Designing a minibinder against a Leptospira GatB/YqeY domain-containing protein

Target sequence: MSVSQRQLKLIKEAAELLVMEHRLTSEEAVLVISTAIKKELSIRNTNFEKLETGSKIERTSFTRNVVKSVQDALEANPYWRSHNLDKSIDNFYRVLHKHWD

Starting binder, 78 residues: SPEKTRKEELMERGFELLLKPFTPEIREEQRETLIEFAKAYGVDPEEVKKFDFNSSDDEFLAFISKIMMQGPQLAAQQ

The site is a mostly helical surface where the target's nonpolar Leu8, Ile11, Val30 and Leu31 lie among polar and charged residues such as Glu27, Ser34, Thr35 and Lys38. The starting binder meets it with helix 1, the following loop and helix 4.

All structures and binding effects here are computed from modelled interfaces, not measured. Each round mutates the baseline, meaning the best design so far.

1. Problem: The binder's Asp58, in helix 4, has no steady target contact. Is the D58E variant predicted to be an improvement over the starting design? Solution: Yes, an improvement, and D58E joins the baseline. The longer glutamate makes no steady contact either, so contacts do not explain the gain.

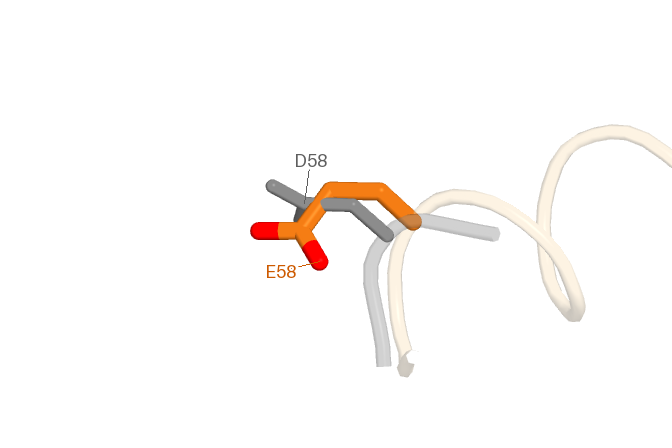
D58E, with the old side chain gray and the new one orange; target residues, blue in close-ups, are too distant to appear here. In every panel, a dashed line is a polar contact in that particular model; a bond that most other predictions lack is treated as absent in the text.

2. Problem: The binder's Glu47, in helix 3, makes no lasting target contact. If E47L were the only difference from the baseline, would predicted binding remain the same? Solution: No, it would decrease. Leu47 does not engage the target, yet the pose shifts. The binder's Glu12 trades target Gln5 for a salt bridge with Lys12, its Phe15 trades Ile11 for Leu31, its Leu18 settles against Lys38, and its Met11 leaves Leu8. Why the mutation causes this is unclear.

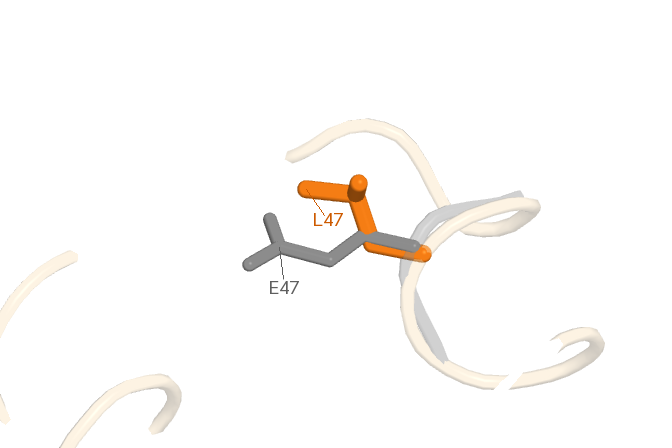
E47L, with the old binder laid onto the new pose and no target residue near enough to draw.

3. Problem: In binder helix 4, Lys66 grazes target Glu27, while Met69 rests against target Ser26, Glu27 and Val30. Tell me if K66M with M69I compromises predicted binding. Solution: Yes, severely. The model finds no reliable placement for the binder. Branched isoleucine may fit poorly where flexible methionine lay, or the lost positive charge may matter; the pair cannot separate these effects.

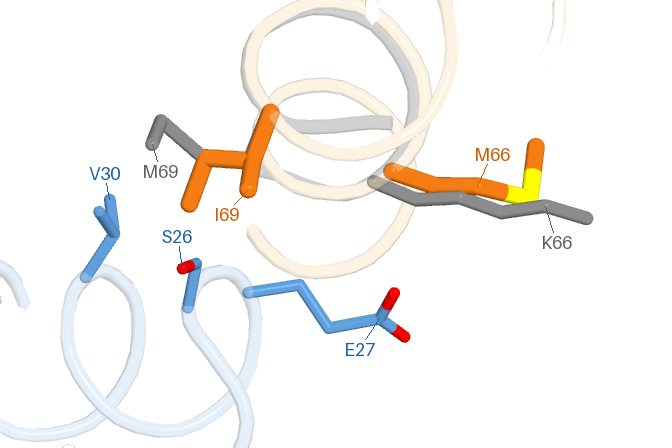
K66M and M69I, laid onto the earlier pose beside target Ser26, Glu27 and Val30.

4. Problem: The binder's Ala75, in helix 4, has no consistent target contact. Does A75E bring about stronger predicted binding than the baseline's? Solution: No, modelled binding weakens greatly. Glu75 finds no steady partner, but the pose shifts, with the same contacts gained and lost as in round 2. These alone do not explain the larger penalty.

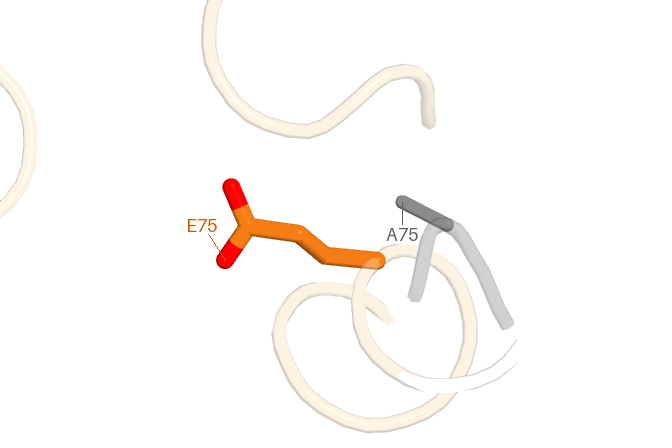
A75E, with the old binder laid onto the new pose and no target residue within drawing range.

5. Problem: The binder's Phe15, in helix 1, lies against target Leu8, Ile11 and Val30. Does F15Y sacrifice predicted binding strength? Solution: Yes, predicted strength is sacrificed. Tyrosine keeps Leu8 and Ile11 but loses Val30. Its added hydroxyl, which prefers water or a hydrogen-bond partner, probably suits this nonpolar patch poorly.

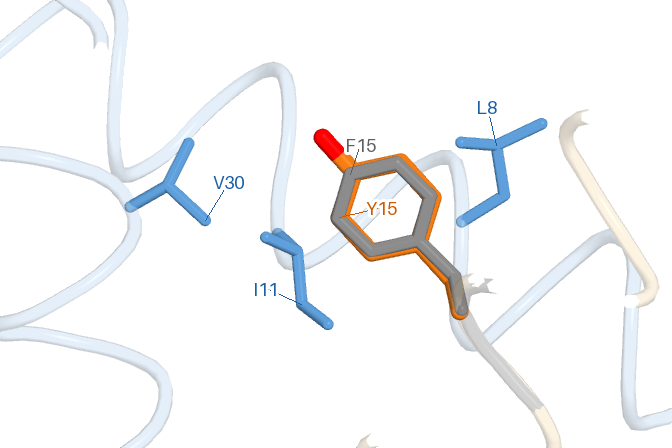
F15Y with target Leu8, Ile11 and Val30.

6. Problem: The binder's Leu18, in helix 1, makes a backbone hydrogen bond to target Lys38. Say whether L18F is expected to hurt or help binding. Solution: It hurts badly in the prediction, and no trustworthy pose emerges. A backbone bond needs no particular side chain, but the rigid ring may crowd its surroundings and disturb the backbone's position.

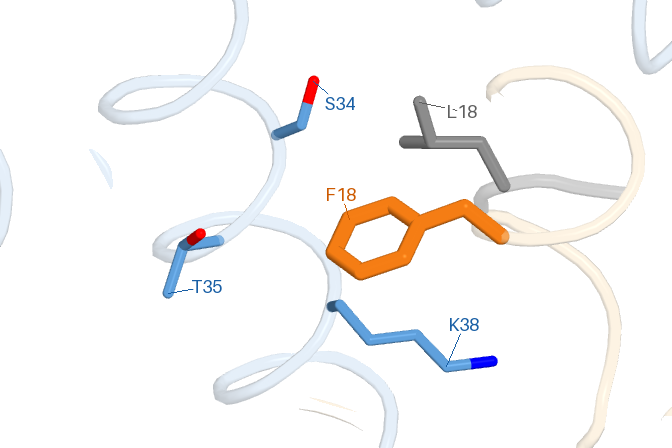
L18F with target Ser34, Thr35 and Lys38.

7. Problem: The baseline still has Leu18, bonded through its backbone to target Lys38. Is the L18Y variant a predicted improvement? Solution: No, it is a large step backward, again without a dependable pose. Adding a hydroxyl does not rescue the ring, which suggests that aromatic bulk is the shared difficulty.

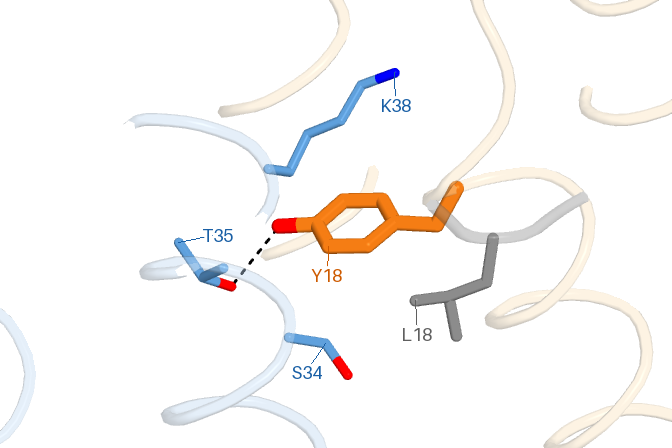
L18Y with target Ser34, Thr35 and Lys38.

8. Problem: The binder's Thr5, in helix 1, and Pro72, in helix 4, both lack steady target contacts. If T5E and P72I were the only differences from the baseline, would predicted binding remain the same? Solution: No, it would increase greatly, and both mutations are carried forward. Glu5 stays unengaged, while Ile72 nestles against target Glu27, Glu28 and Leu31. The pose shifts: binder Phe15, Leu18 and Leu61 gain packing with target Leu31, Lys38 and Lys39, respectively, while binder Met11, Glu12 and Phe15 lose target Leu8, Gln5 and Ile11. Replacing proline plausibly steadies the helix and adds nonpolar surface, but neither mutation is tested alone.

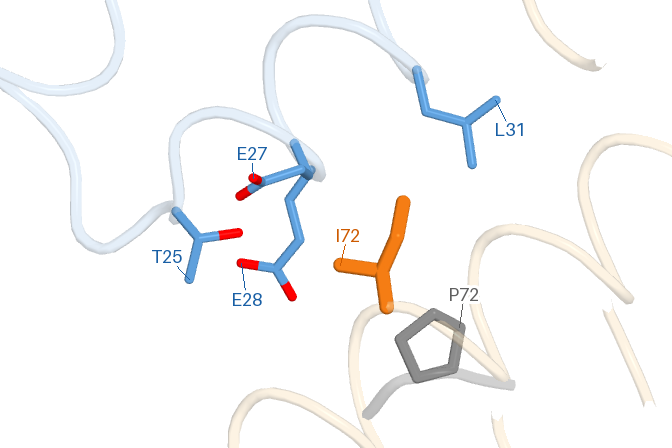
P72I with target Thr25, Glu27, Glu28 and Leu31, the old binder laid onto the new pose.

9. Problem: In binder helix 4, Leu61 sits against target Thr35, Lys38 and Lys39, and Met68 against target Leu31. Tell me if L61A with M68E compromises predicted binding. Solution: Yes, it is compromised. Ala61 only brushes Lys38, while Glu68 retains Leu31. Binder Leu19 and Ser65 gain packing with target Ile37 and Thr35, and binder Met69 loses target Glu28. Either the smaller side chain at 61 or a charge beside Leu31 could be responsible.

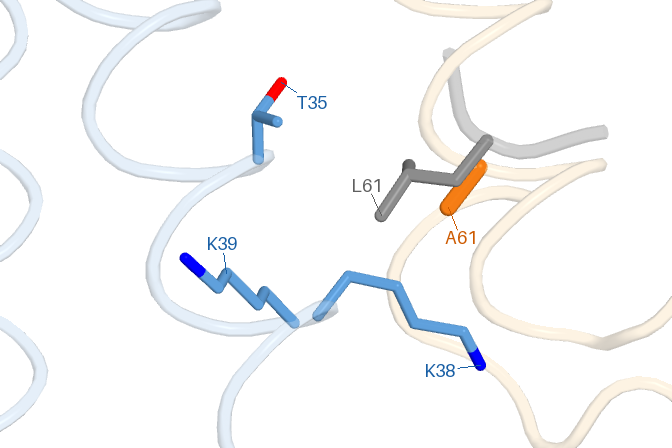
L61A with target Thr35, Lys38 and Lys39.

10. Problem: The binder's Leu19, in helix 1, contacts target Leu8, Ile11 and Ser34. Does L19A bring about stronger predicted binding? Solution: No, it weakens sharply. Alanine holds no steady contact, the pose shifts, and binder Leu18 loses its packing with target Ser34 and Lys38. A methyl group is probably too short to anchor this end of the helix.

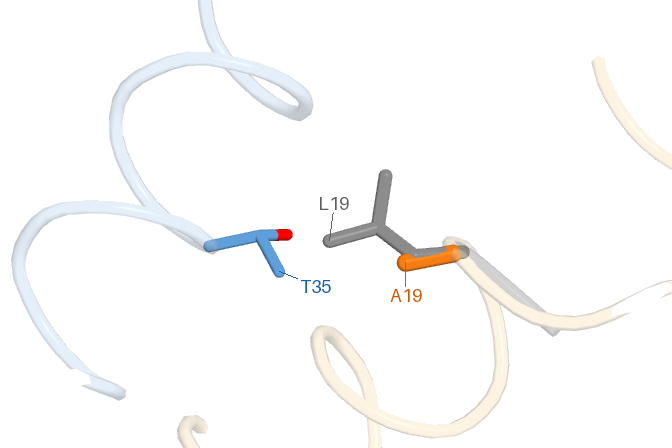
L19A with target Thr35, the old binder laid onto the new pose.

11. Problem: The binder's Met69 now lies against target Glu28, Leu31 and Trp80. Does M69V sacrifice predicted binding strength? Solution: Yes, a great deal. Valine meets target Ser26, Glu27 and Val30 instead. Binder Leu18 and Leu19 lose packing with target Lys38 and Ile11, and binder Gln73 loses its hydrogen bond to target Glu28. A long, flexible side chain seems to fit better than one branched near the backbone, consistent with round 3.

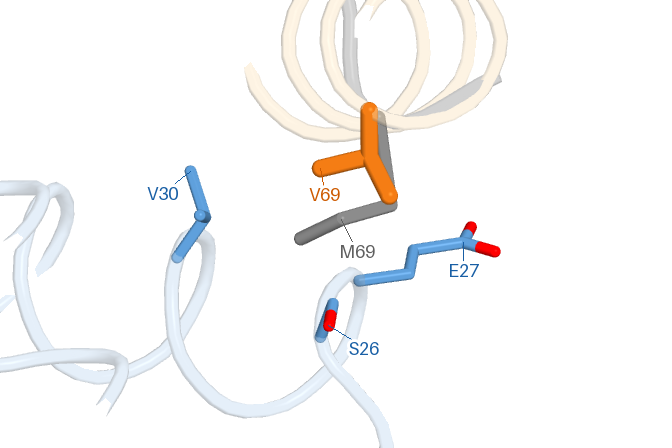
M69V with target Ser26, Glu27 and Val30, the old binder laid onto the new pose.

12. Problem: The baseline retains Leu19 against target Leu8, Ile11 and Ser34. Say whether L19G hurts or helps predicted binding. Solution: It hurts. Glycine merely skims target Lys38, and binder Leu18 exchanges its packing with target Ser34 and Lys38 for a backbone hydrogen bond to that lysine. Lost side-chain reach is again the likely cause, though the contacts do not establish why glycine costs less than alanine.

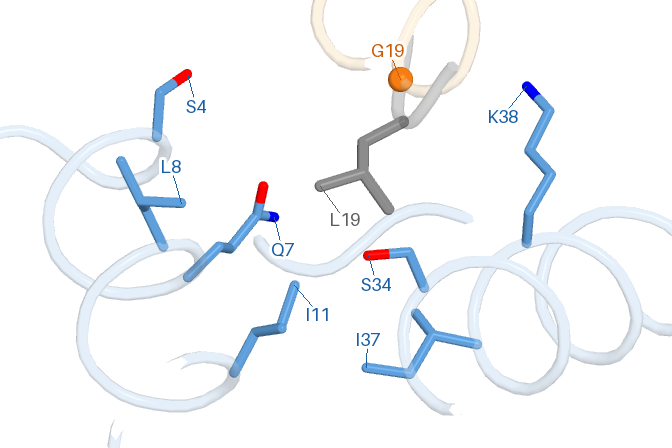
L19G with target Ser4, Gln7, Leu8, Ile11, Ser34, Ile37 and Lys38.

13. Problem: The binder's Leu18 touches target Ser34 and Lys38, and its Ile72 touches target Glu27, Glu28 and Leu31. Is the variant with L18S and I72E a predicted improvement? Solution: No, it is a major step backward, with no reliable bound arrangement. Serine gives up nonpolar surface, and Glu72 may be repelled by the target's glutamates. Either or both could account for the drop.

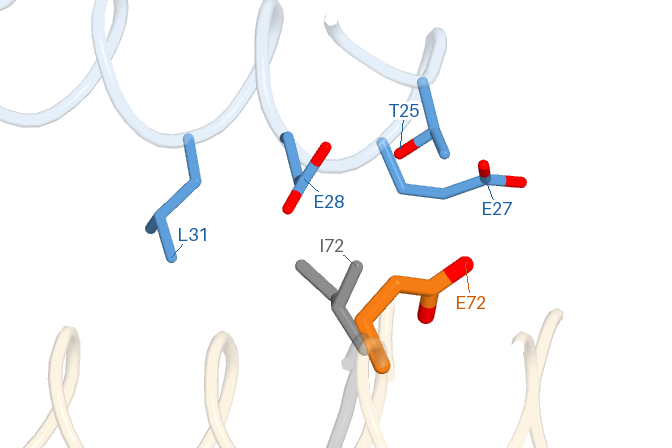
I72E, laid onto the earlier pose beside target Thr25, Glu27, Glu28 and Leu31.

14. Problem: The binder's Ser65, in helix 4, hydrogen-bonds to target Thr35. If S65H were the only difference from the baseline, would predicted binding remain the same? Solution: No, it would increase, and S65H enters the baseline. Histidine keeps the hydrogen bond and also presses against target Leu31 and Thr35. Its ring probably fills space that serine leaves empty.

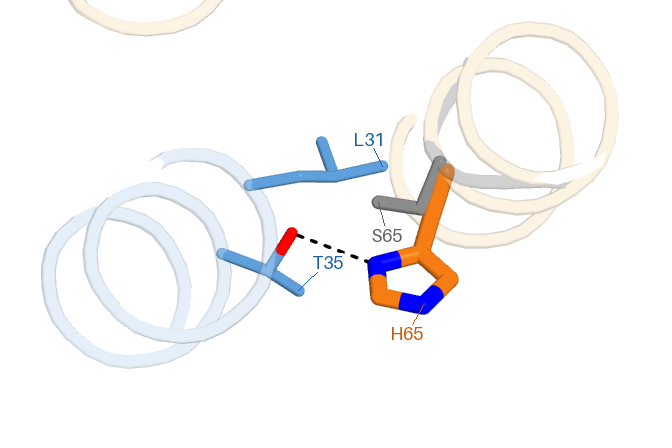
S65H with target Leu31 and Thr35.

15. Problem: The binder's His65 lies against target Leu31 and Thr35, hydrogen-bonding to the latter. Tell me if H65F compromises predicted binding. Solution: No, it is about unchanged, and His65 stays. Phenylalanine gives up the bond but covers target Leu31, Val32 and Thr35, while binder Glu16 gains a hydrogen bond to target Gln5. Ring packing may matter more than the bond to Thr35, or the new contacts may offset its loss.

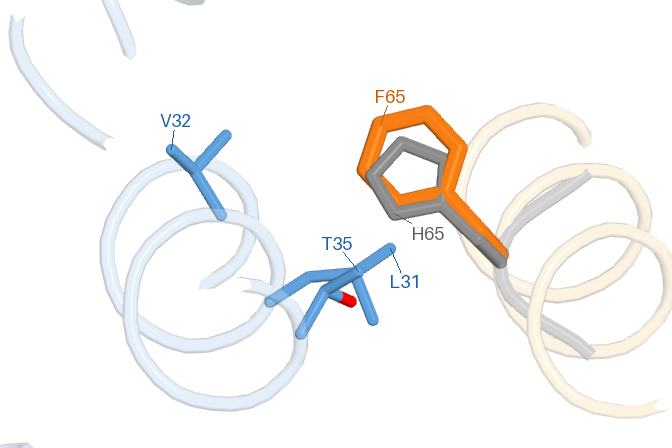
H65F with target Leu31, Val32 and Thr35.

16. Problem: The binder's Lys20, in the loop after helix 1, makes a backbone hydrogen bond to target Lys38. Does K20Q bring about stronger predicted binding? Solution: No; it roughly matches the baseline, which keeps Lys20. Glutamine makes the same backbone bond, which likely explains why the exchange matters little.

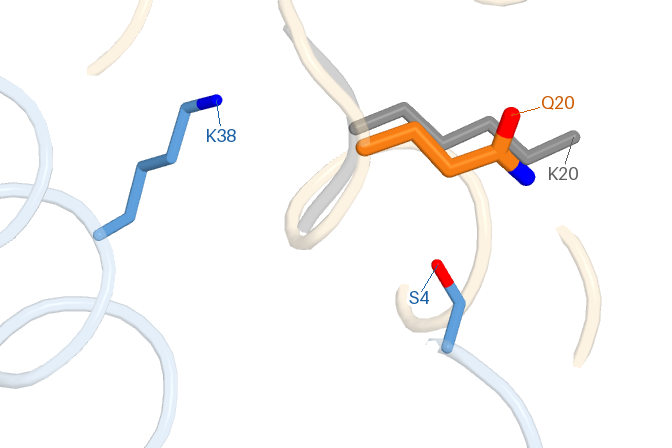
K20Q with target Ser4 and Lys38.

17. Problem: The binder's Leu61 rests against target Thr35, Lys38 and Lys39. Does L61D sacrifice predicted binding strength? Solution: Yes, heavily, and the model cannot place the binder with confidence. An acid beside lysines looks attractive, but leucine probably uses their hydrocarbon stems, a surface that short, charged aspartate covers poorly. Round 9 is consistent with this reading.

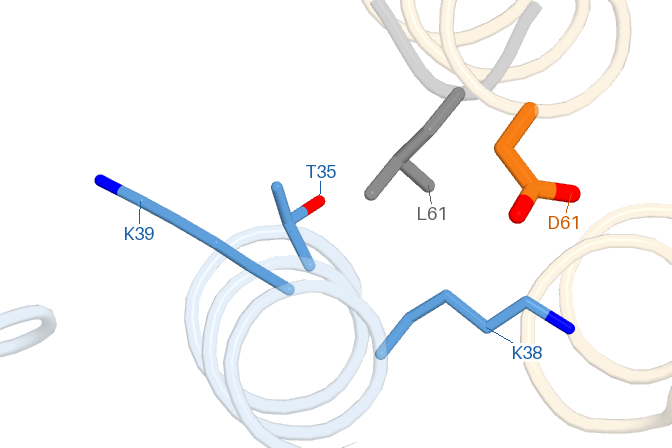
L61D with target Thr35, Lys38 and Lys39.

18. Problem: In binder helix 1, Glu16 lightly touches target Ser4, Gln5 and Leu8, while Leu19 lies against target Leu8, Ile11 and Ser34. Say whether E16L with L19Q hurts or helps predicted binding. Solution: Neither, so the baseline stands. Leu16 fits against Ser4, Gln5 and Leu8; Gln19 contacts Ser4 and hydrogen-bonds to Ser34. Binder Phe15 gains target Glu27, and binder Leu18 trades its packing for a backbone bond as in round 12. Glutamine's reach may suffice at 19, or Leu16 may compensate for a loss there.

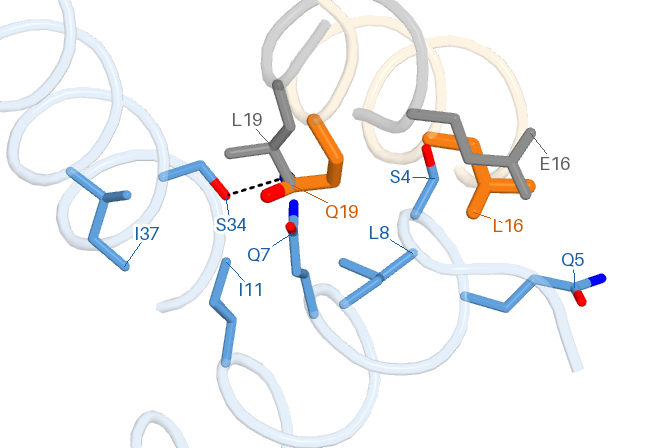
E16L and L19Q with target Ser4, Gln5, Gln7, Leu8, Ile11, Ser34 and Ile37.

The best design overall is the baseline from round 14. It carries T5E, D58E, S65H and P72I, has a confidently modelled interface, and is predicted to bind far better than the start.

Final sequence: SPEKERKEELMERGFELLLKPFTPEIREEQRETLIEFAKAYGVDPEEVKKFDFNSSDEEFLAFIHKIMMQGIQLAAQQ

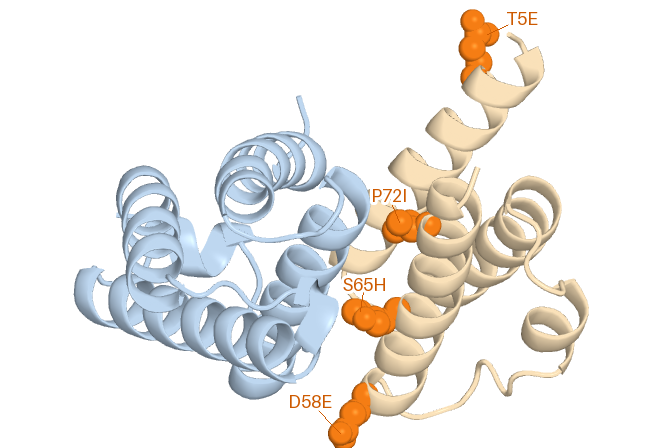
The whole final complex, with the target pale blue, the binder pale orange and the side chains that differ from the start as orange spheres.

The predictions favor a binder that surrounds target Leu31, here with Phe15, His65, Met68, Met69 and Ile72. Along binder helix 4, they favor leucine at 61, a ring such as histidine or phenylalanine at 65, flexible methionine at 69 and, on evidence from paired mutations, isoleucine at 72. In helix 1, they favor phenylalanine at 15, leucine at 18 and a side chain with reach at 19: leucine, or glutamine when accompanied by Leu16.

Polar contacts complete the modelled interface. Binder Glu12 forms a salt bridge with target Lys12, and binder Gln73 hydrogen-bonds to target Glu28. The binder's backbone at 20, whether lysine or glutamine, bonds to target Lys38, which also supports binder Phe22.

The predictions argue against tyrosine at binder position 15, aromatic rings at 18, tiny residues at 19, aspartate at 61, branching near the backbone at 69 and probably an acid at 72. Positions without target contacts also need care, since E47L and A75E both shift the pose and weaken predicted binding.